The target is 7,8-dihydroneopterin aldolase from Eubacteriales.

Target sequence: MDSIIARGLTFKAFHGLHEQEREKGQDFKVDLEMFVDLTKAGQSDRLADTIDYARVFSLVEDLVTATRFDLIEALAENVAQSLLSVFPPLQAIEVTVFKPEAPVQGRFDYFAVKILRHRE

Starting binder sequence: SEEDFEVLDEEALEEVEKAVREYFKSPNEELAEKVEKALKKLMEKAKKKLRLPVMVILPGMANFLLKDEDGNAYFFQYTKDKPPKYYFSKKKR

Predicted starting complex, target first:
């Protein structure tokens, strides 16, 4: 299955269960893999035959920065379902949400969730 | 924040939540259509012209993103068995 990959979409936002997370915020990162047939766009060389990356970026920015979820699992679900709703050609989407400052003692780079959702 | 939600008709917003809660109790296509109709009525009664780029209706989660003509975003988050959450985000230049 063909896909479009967007990696490292990064926005300051205030998701989390803990007060400090909600007050301080952090840079959440989102990776996407959007499963869609790219044959027509590859042959036509027309923007209208693919998924517009600028629209995707703007939508993800809204979904991440305009919301406050307790869990990054819920944020990821919202991103996946919203993109499937807005872009009918998408057959499936893989969303990864990275949380670099989880309230966990110890040394780590980040915690993340990865989900895969198919169009029903 | 709450201050910019005054653009929305309060009774119409309550009707959206009511329709969503009815859908959560007994998910089906007829009740999902009622949610959509309640959203459209909310948009018709708003003090600004609104678009609805995102409408997600699932048995345990309903999320709506509305945008006004200035590009400001209004996000409605409904989760089964939790209070609704309403967020406003002003468009950045």
């Amino acid at each position: 299955m063909d896909s479009i990959i967007a990696r490292g979409l990064t926005f300051k936002a205030f998701h989390g269960l803990h007060e400090q997370e909600r007050e301080k915020g952090q840079d959440f990162k989102v990776d996407l893999e959007m499963f869609v047939d790219l044959t027509k766009a590859g042959q036509s060389d027309r923007l209208a035959d693919t998924i517009d990356y600028a629209r995707v970026f703007s939508l993800v920015e809204d979904l991440v920065t305009a919301t406050r979820f307790d869990l990054i699992e819920a944020l990821a679900e919202n991103v996946a379902q919203s993109l499937l709703s807005v872009f009918p050609p998408l057959q499936a989407i893989e969303v990864t949400v990275f949380k670099p400052e989880a309230p966990v003692q110890g040394r780590f780079d980040y915690f993340a969730v990865k989900i895969l959702r198919h169009r029903e | 924040s709450e201050e910019d939600f005054e653009v929305l008709d309060e009774e119409a917003l309550e009707e959206v939540e009511k329709a969503v809660r009815e859908y959560f109790k007994s998910p089906n296509e007829e009740l999902a259509e009622k949610v959509e109709k309640a959203l459209k009525k909310l948009m018709e009664k708003a003090k600004k012209k609104l678009r609805l780029p995102v409408m997600v209706i699932l048995p345990g989660m309903a999320n709506f993103l509305l945008k006004d003509e200035d590009g400001n975003a209004y996000f409605f988050q409904y989760t089964k068995d939790k209070p609704p959450k309403y967020y406003f985000s002003k468009k950045k230049r």

All structures and binding effects described here are predicted by computation, not measured.

## Variant 1

Is predicted binding worse or better with F to L at binder position 75?

Result: Worse. On the binder's third strand, F75 rests against target T67, F69 and N78, whereas leucine reaches only T67. The broad ring probably bridges the target's loop and helix in a way leucine cannot. The starting binder remains the working design.

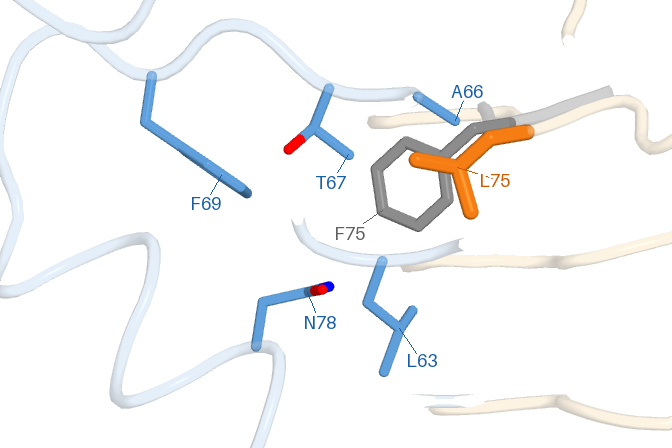
F to L at position 75 near target T67, F69 and N78, with the old side chain gray, the new one orange and target residues blue. Only one of the repeated predictions is pictured each time, with dashes for its possible hydrogen bonds; the text counts only contacts that most of the models share.

## Variant 2

How do V to I at position 56 and M to I at position 61 affect predicted affinity?

Result: It decreases. Binder V56, on the first strand, lies against target Q81, and M61, on the second, against target E77. The variant cannot be placed confidently on the target, so the cause is unclear. Both changes are dropped.

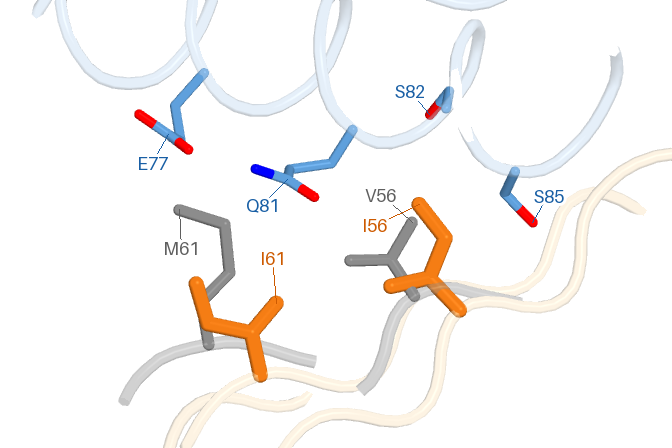
V to I at position 56 and M to I at position 61, with target E77 and Q81.

## Variant 3

Do F to R at position 75 and Q to M at position 77 improve predicted binding over the working design?

Result: No, it declines sharply. These third-strand binder residues both normally touch target F69, but the variant has no reliable bound structure. A charged arginine may suit the aromatic ring's site poorly, though the changes cannot be judged separately. Neither is kept.

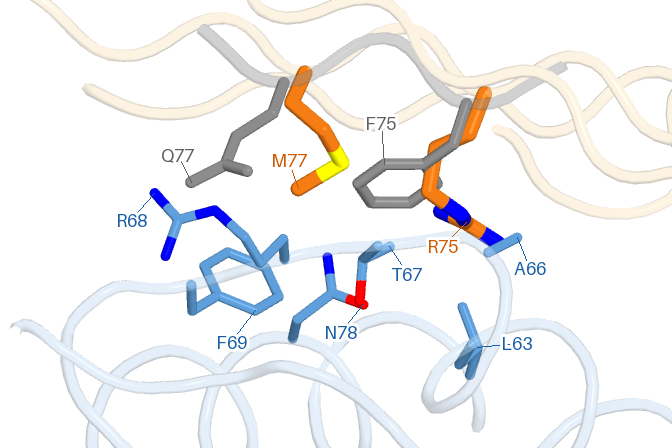
F to R at position 75 and Q to M at position 77, with target T67, F69 and N78.

## Variant 4

Where does a variant with V to T at position 54 and Q to M at position 77 rank in predicted binding?

Result: Below the working design, which stays. Binder V54, on the first strand, sits against target S82, and Q77 against target F69. Threonine has valine's shape with a polar hydroxyl, but the variant's placement is too uncertain to show which change matters.

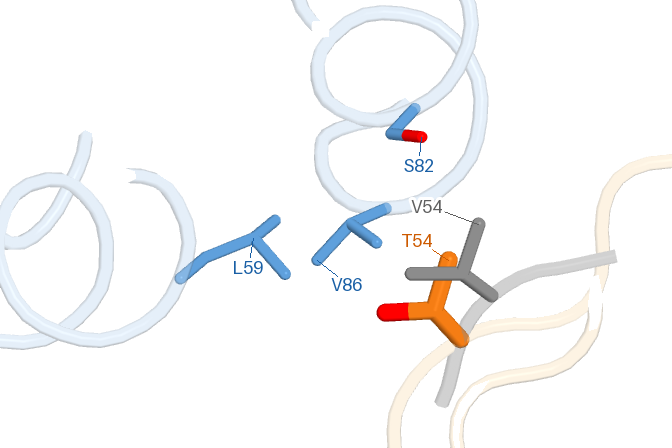
V to T at position 54, with target L59, S82 and V86.

## Variant 5

Is predicted binding worse or better with A to V at position 73 and Y to F at position 87?

Result: Better, and both are carried forward. On the binder's third strand, valine reaches target A66, where alanine has no steady contact. On the fourth, F87 stays against target T67 and R68 but gives up tyrosine's contact with A66 and its hydrogen bond to the R68 backbone. That bond appears dispensable, though neither change can take sole credit.

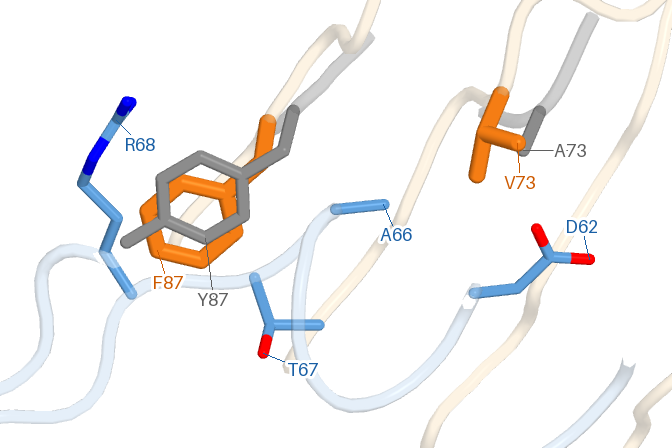
A to V at position 73 and Y to F at position 87, with target A66, T67 and R68.

## Variant 6

What do P to I at position 53 and M to Q at position 55 do to predicted affinity?

Result: It increases, and both join the working design. Binder I53 grazes target L59 as well as V86, which proline already brushes. Position 55 keeps its backbone hydrogen bond to target S85. These contacts explain little; isoleucine may simply suit the first strand better than proline does.

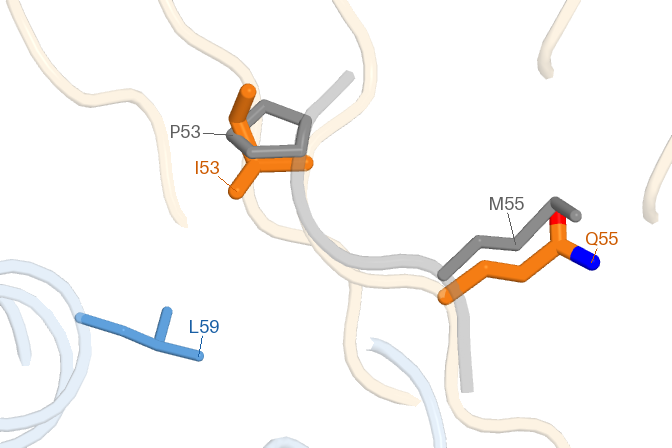
P to I at position 53 and M to Q at position 55, with target L59.

## Variant 7

Is predicted binding improved by V to W at position 73 and S to M at position 89?

Result: No, it falls steeply, and neither is kept. Binder W73 leans on target D62 instead of A66, while fourth-strand M89 meets A66 as serine does. Binder F75 loses target F69, although L58, M61 and N63 gain helix contacts. The bulkier pair may shift the sheet's seating.

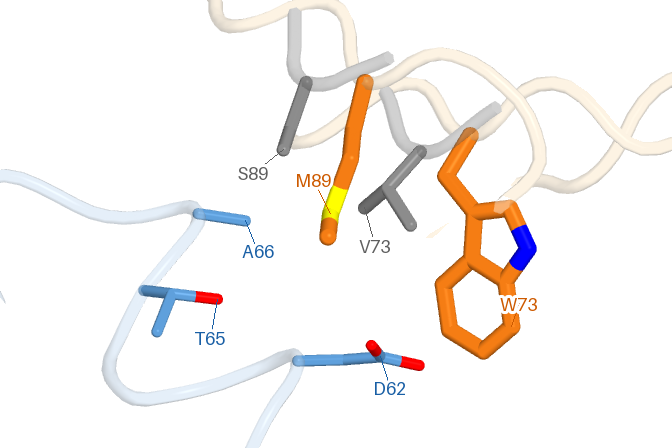
V to W at position 73 and S to M at position 89, with target D62 and A66.

## Variant 8

How do L to F at position 58 and F to H at position 75 rank against the working design in predicted binding?

Result: Far below it, so both are discarded. Binder position 58, on the first strand, touches target Q81 either way. H75 keeps target T67 and adds contact with A66, including a backbone hydrogen bond, but leaves F69 and N78. The smaller, polar ring plausibly fits less well, although F58 may also contribute.

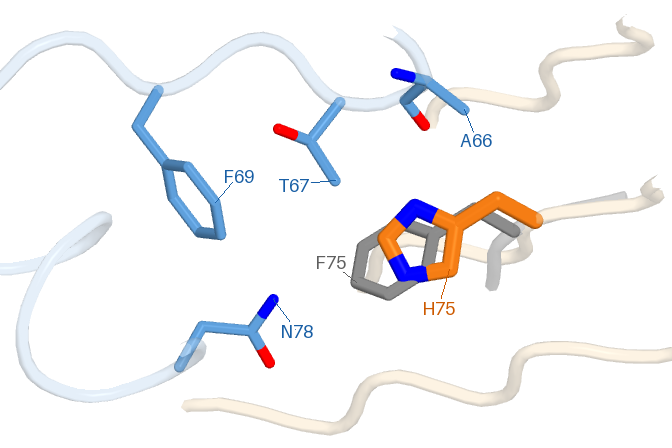
F to H at position 75, with target A66, T67, F69 and N78.

## Variant 9

Is binding expected to be worse or better with L to G at position 65?

Result: Worse, so leucine stays. On the binder's second strand, L65 only skims target D62 and L63, and glycine makes no lasting contact. Binder F75 moves toward those residues and off target F69. Leucine may support the neighbouring ring, and flexible glycine may also loosen the strand.

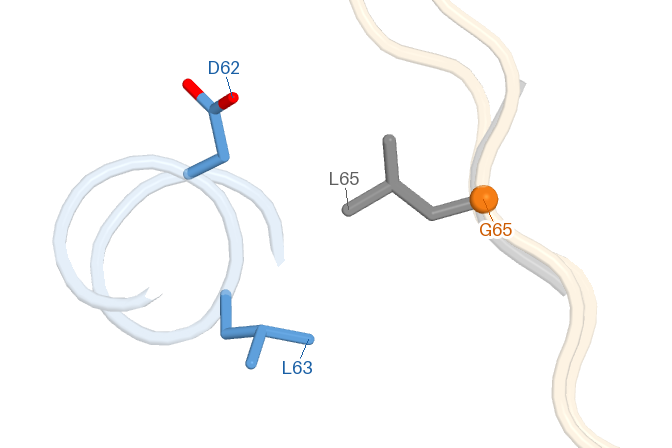
L to G at position 65, with target D62 and L63.

## Variant 10

What is the effect on predicted affinity of I to L at position 53 and Q to N at position 77?

Result: None discernible, and the working design stands. Binder L53 still brushes target V86 but not L59, and the shorter N77 only just reaches target F69. Binder F75 loses F69, while it and L65 gain target L63, so losses and gains may cancel.

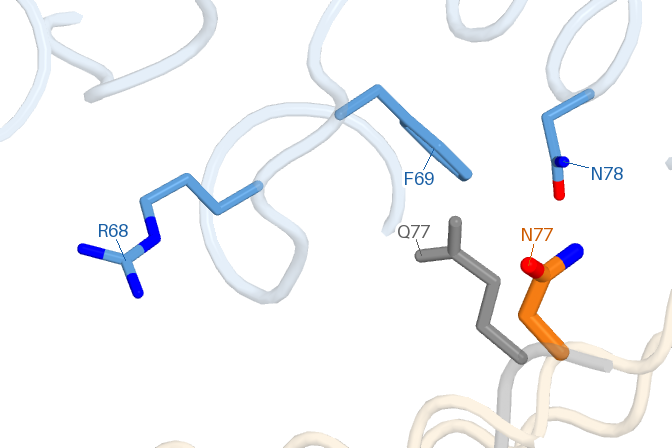
Q to N at position 77, with target R68, F69 and N78.

## Variant 11

Does the version with F to I at position 75 and K to E at position 82 have improved predicted binding?

Result: No, it declines, and both are set aside. Binder I75 touches target A66 and T67 but misses F69 and N78. In a binder loop, K82 forms a salt bridge with target D70, which glutamate, being negative too, cannot. Either loss could be responsible.

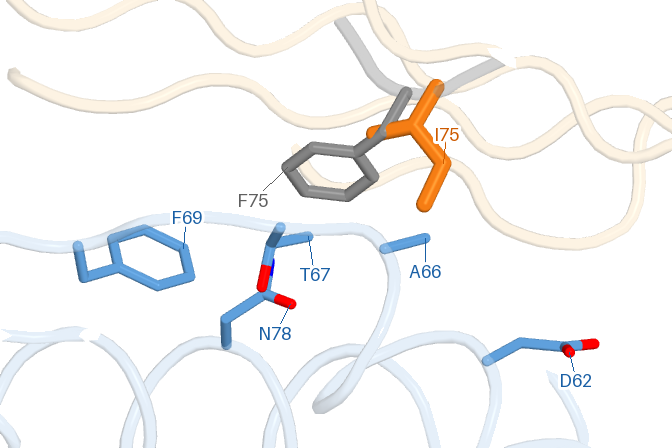
F to I at position 75, with target A66, T67, F69 and N78.

## Variant 12

Where does N to I at position 63 rank in predicted binding?

Result: Above the working design, which it replaces. This second-strand binder residue trades a hydrogen bond to target N78 for a nonpolar contact with it. Binder Q77 leaves target F69 and hydrogen bonds to N78 instead, while binder L65 and F75 settle against target L63. Isoleucine probably tightens the hydrophobic centre while N78 keeps a polar partner.

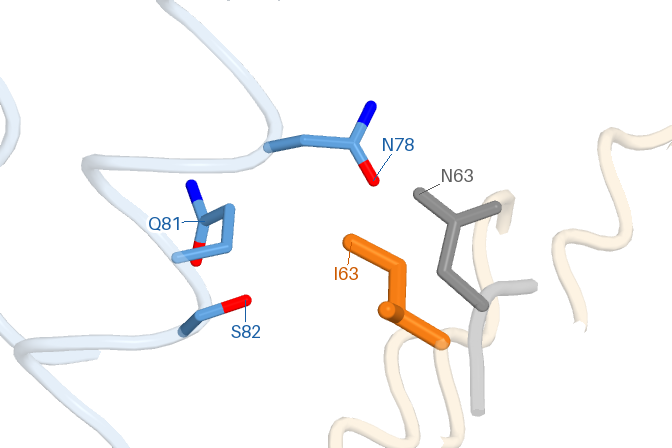
N to I at position 63, with target N78, Q81 and S82.

## Variant 13

Is predicted binding worse or better with V to M at position 54?

Result: Worse, so valine is retained. Methionine keeps the contact with target S82 and extends to V86, but binder M61 loses target E77. A longer side chain may tilt the sheet away from the helix, so extra reach need not help.

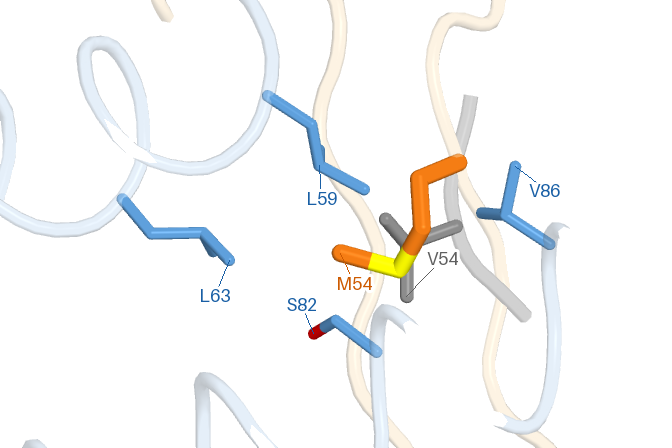
V to M at position 54, with target S82 and V86.

## Variant 14

How does K to N at position 67 affect predicted affinity?

Result: It decreases, and lysine stays. From the binder's second strand, K67 forms a salt bridge with target D62. Short, neutral asparagine finds no steady partner, so the missing charge pair is the likely cause.

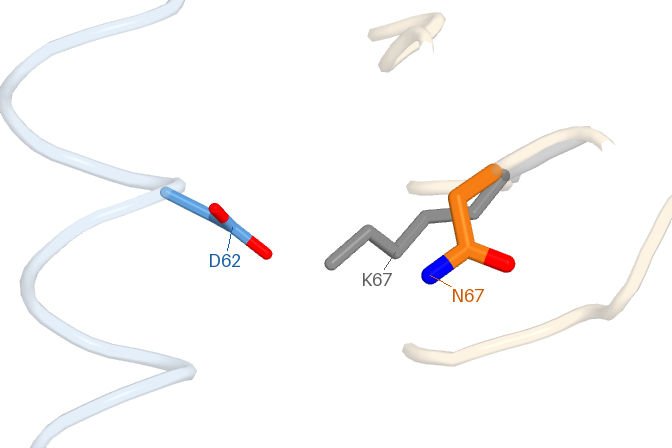
K to N at position 67, with target D62.

## Variant 15

Do V to H at position 54 and V to T at position 56 improve predicted binding?

Result: No, it drops sharply, and neither is adopted. The binder's valines lie against target S82 and Q81, respectively. Polar replacements may weaken this strand's fit along the helix, but no dependable bound structure emerges to confirm it.

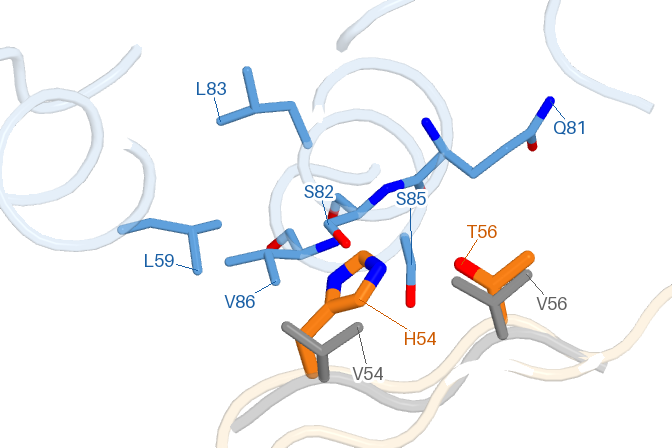
V to H at position 54 and V to T at position 56, laid onto the earlier design's pose beside target Q81 and S82.

## Variant 16

How do Q to D at position 55 and Q to W at position 77 rank in predicted binding?

Result: Above the working design, and both are carried forward. Binder D55 preserves the backbone hydrogen bond to target S85. W77 gives up glutamine's hydrogen bond to target N78 but spreads across F69, A74 and N78. Binder K85 exchanges contact with F69 for a salt bridge to target D70. The large ring is a plausible source of the gain, though it is not tested alone.

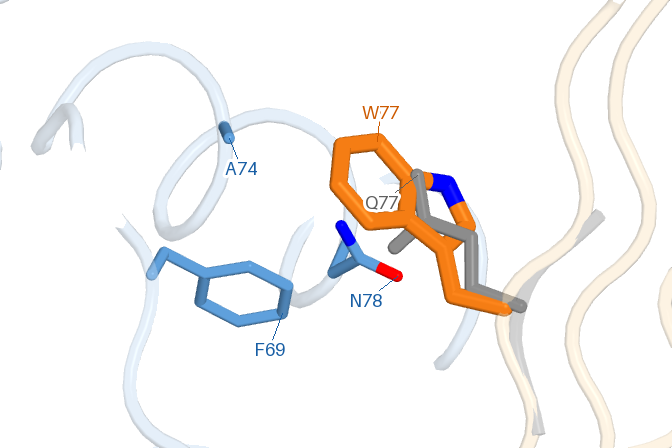
Q to W at position 77, with target F69, A74 and N78.

## Variant 17

Is predicted binding worse or better with D to A at position 55 and P to S at position 59?

Result: Neither; it is about the same, and the working design stands. Binder A55 still bonds to target S85 through the backbone, which needs no particular side chain. In a binder loop, serine loses only proline's glancing touch on target E120.

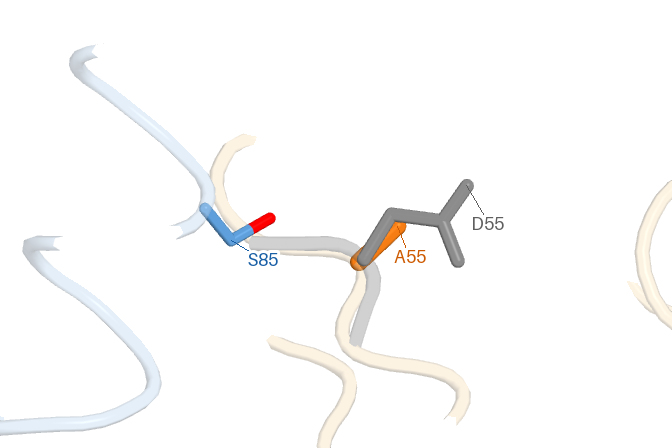
D to A at position 55, with target S85.

## Variant 18

What happens to predicted affinity with L to N at position 65 and F to S at position 87?

Result: It decreases greatly, and both are dropped. Binder L65 rests on target L63, and F87 on target T67 and R68, but their smaller, polar replacements merely graze these sites. Binder K85 also swaps its salt bridge with target D70 for contacts with R68 and F69. Lost hydrophobic cover probably contributes.

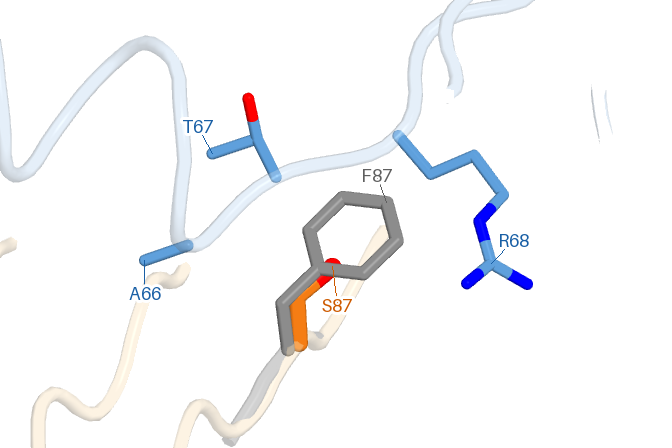
F to S at position 87, with target A66, T67 and R68.

## Variant 19

Is predicted binding improved by V to L at position 54 and L to I at position 65?

Result: No, it declines steeply, and neither is kept. The new residues still meet target S82 and L63, respectively. However, the hydrogen bond from binder D55 to target S85 disappears, V56 slides from target Q81 to S85, and F75 loses target N78. Even conservative changes of shape seem able to displace the sheet.

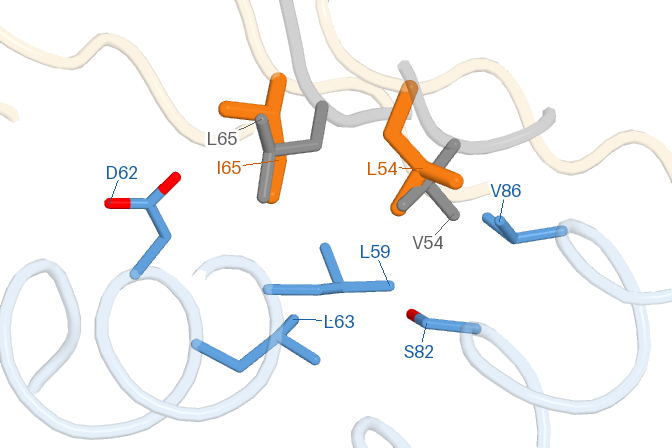
V to L at position 54 and L to I at position 65, with target L63 and S82.

## What the target wants

The best design is variant 16, with a confidently modelled interface and far better predicted binding than the start. It differs from the starting binder by I53, D55, I63, V73, W77 and F87.

Final binder sequence: SEEDFEVLDEEALEEVEKAVREYFKSPNEELAEKVEKALKKLMEKAKKKLRLIVDVILPGMAIFLLKDEDGNVYFFWYTKDKPPKYFFSKKKR

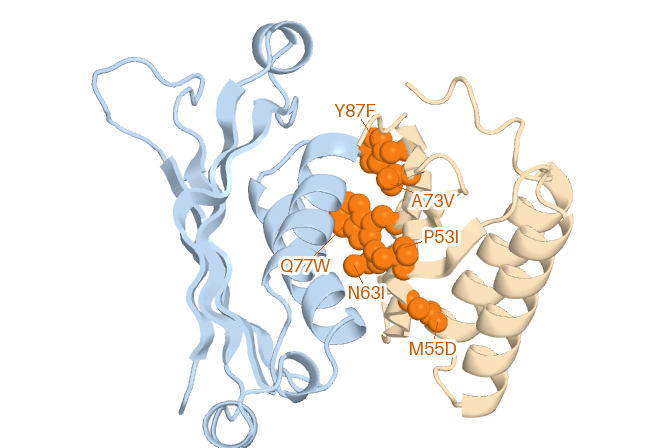
The final complex, with the target pale blue, the binder pale orange and side chains that differ from the start as orange spheres.

The predictions favor a sheet with a hydrophobic centre laid across the target's helices and its T67 to D70 loop. Binder F75 spans target L63, T67, F69 and N78, and every variant replacing it fares worse. Around it, they favor isoleucine at binder position 63 against target N78 and leucine at 65 against target L63. Paired changes also support tryptophan at 77, phenylalanine at 87 and a modest valine at 73.

Along the target's Q81 to S85 stretch, the predictions favor compact valines at binder positions 54 and 56, with a backbone hydrogen bond from position 55, whose side chain can vary. At the rim, positive charges suit the target's acidic residues: binder K67 and K91 pair with D62, K85 with D70, and R93 with E61, though only K67 is tested alone.

The predictions argue against larger or polar residues at binder position 54, added bulk at 73 and 89 together, replacing L65 or F75, and removing the charge at 67.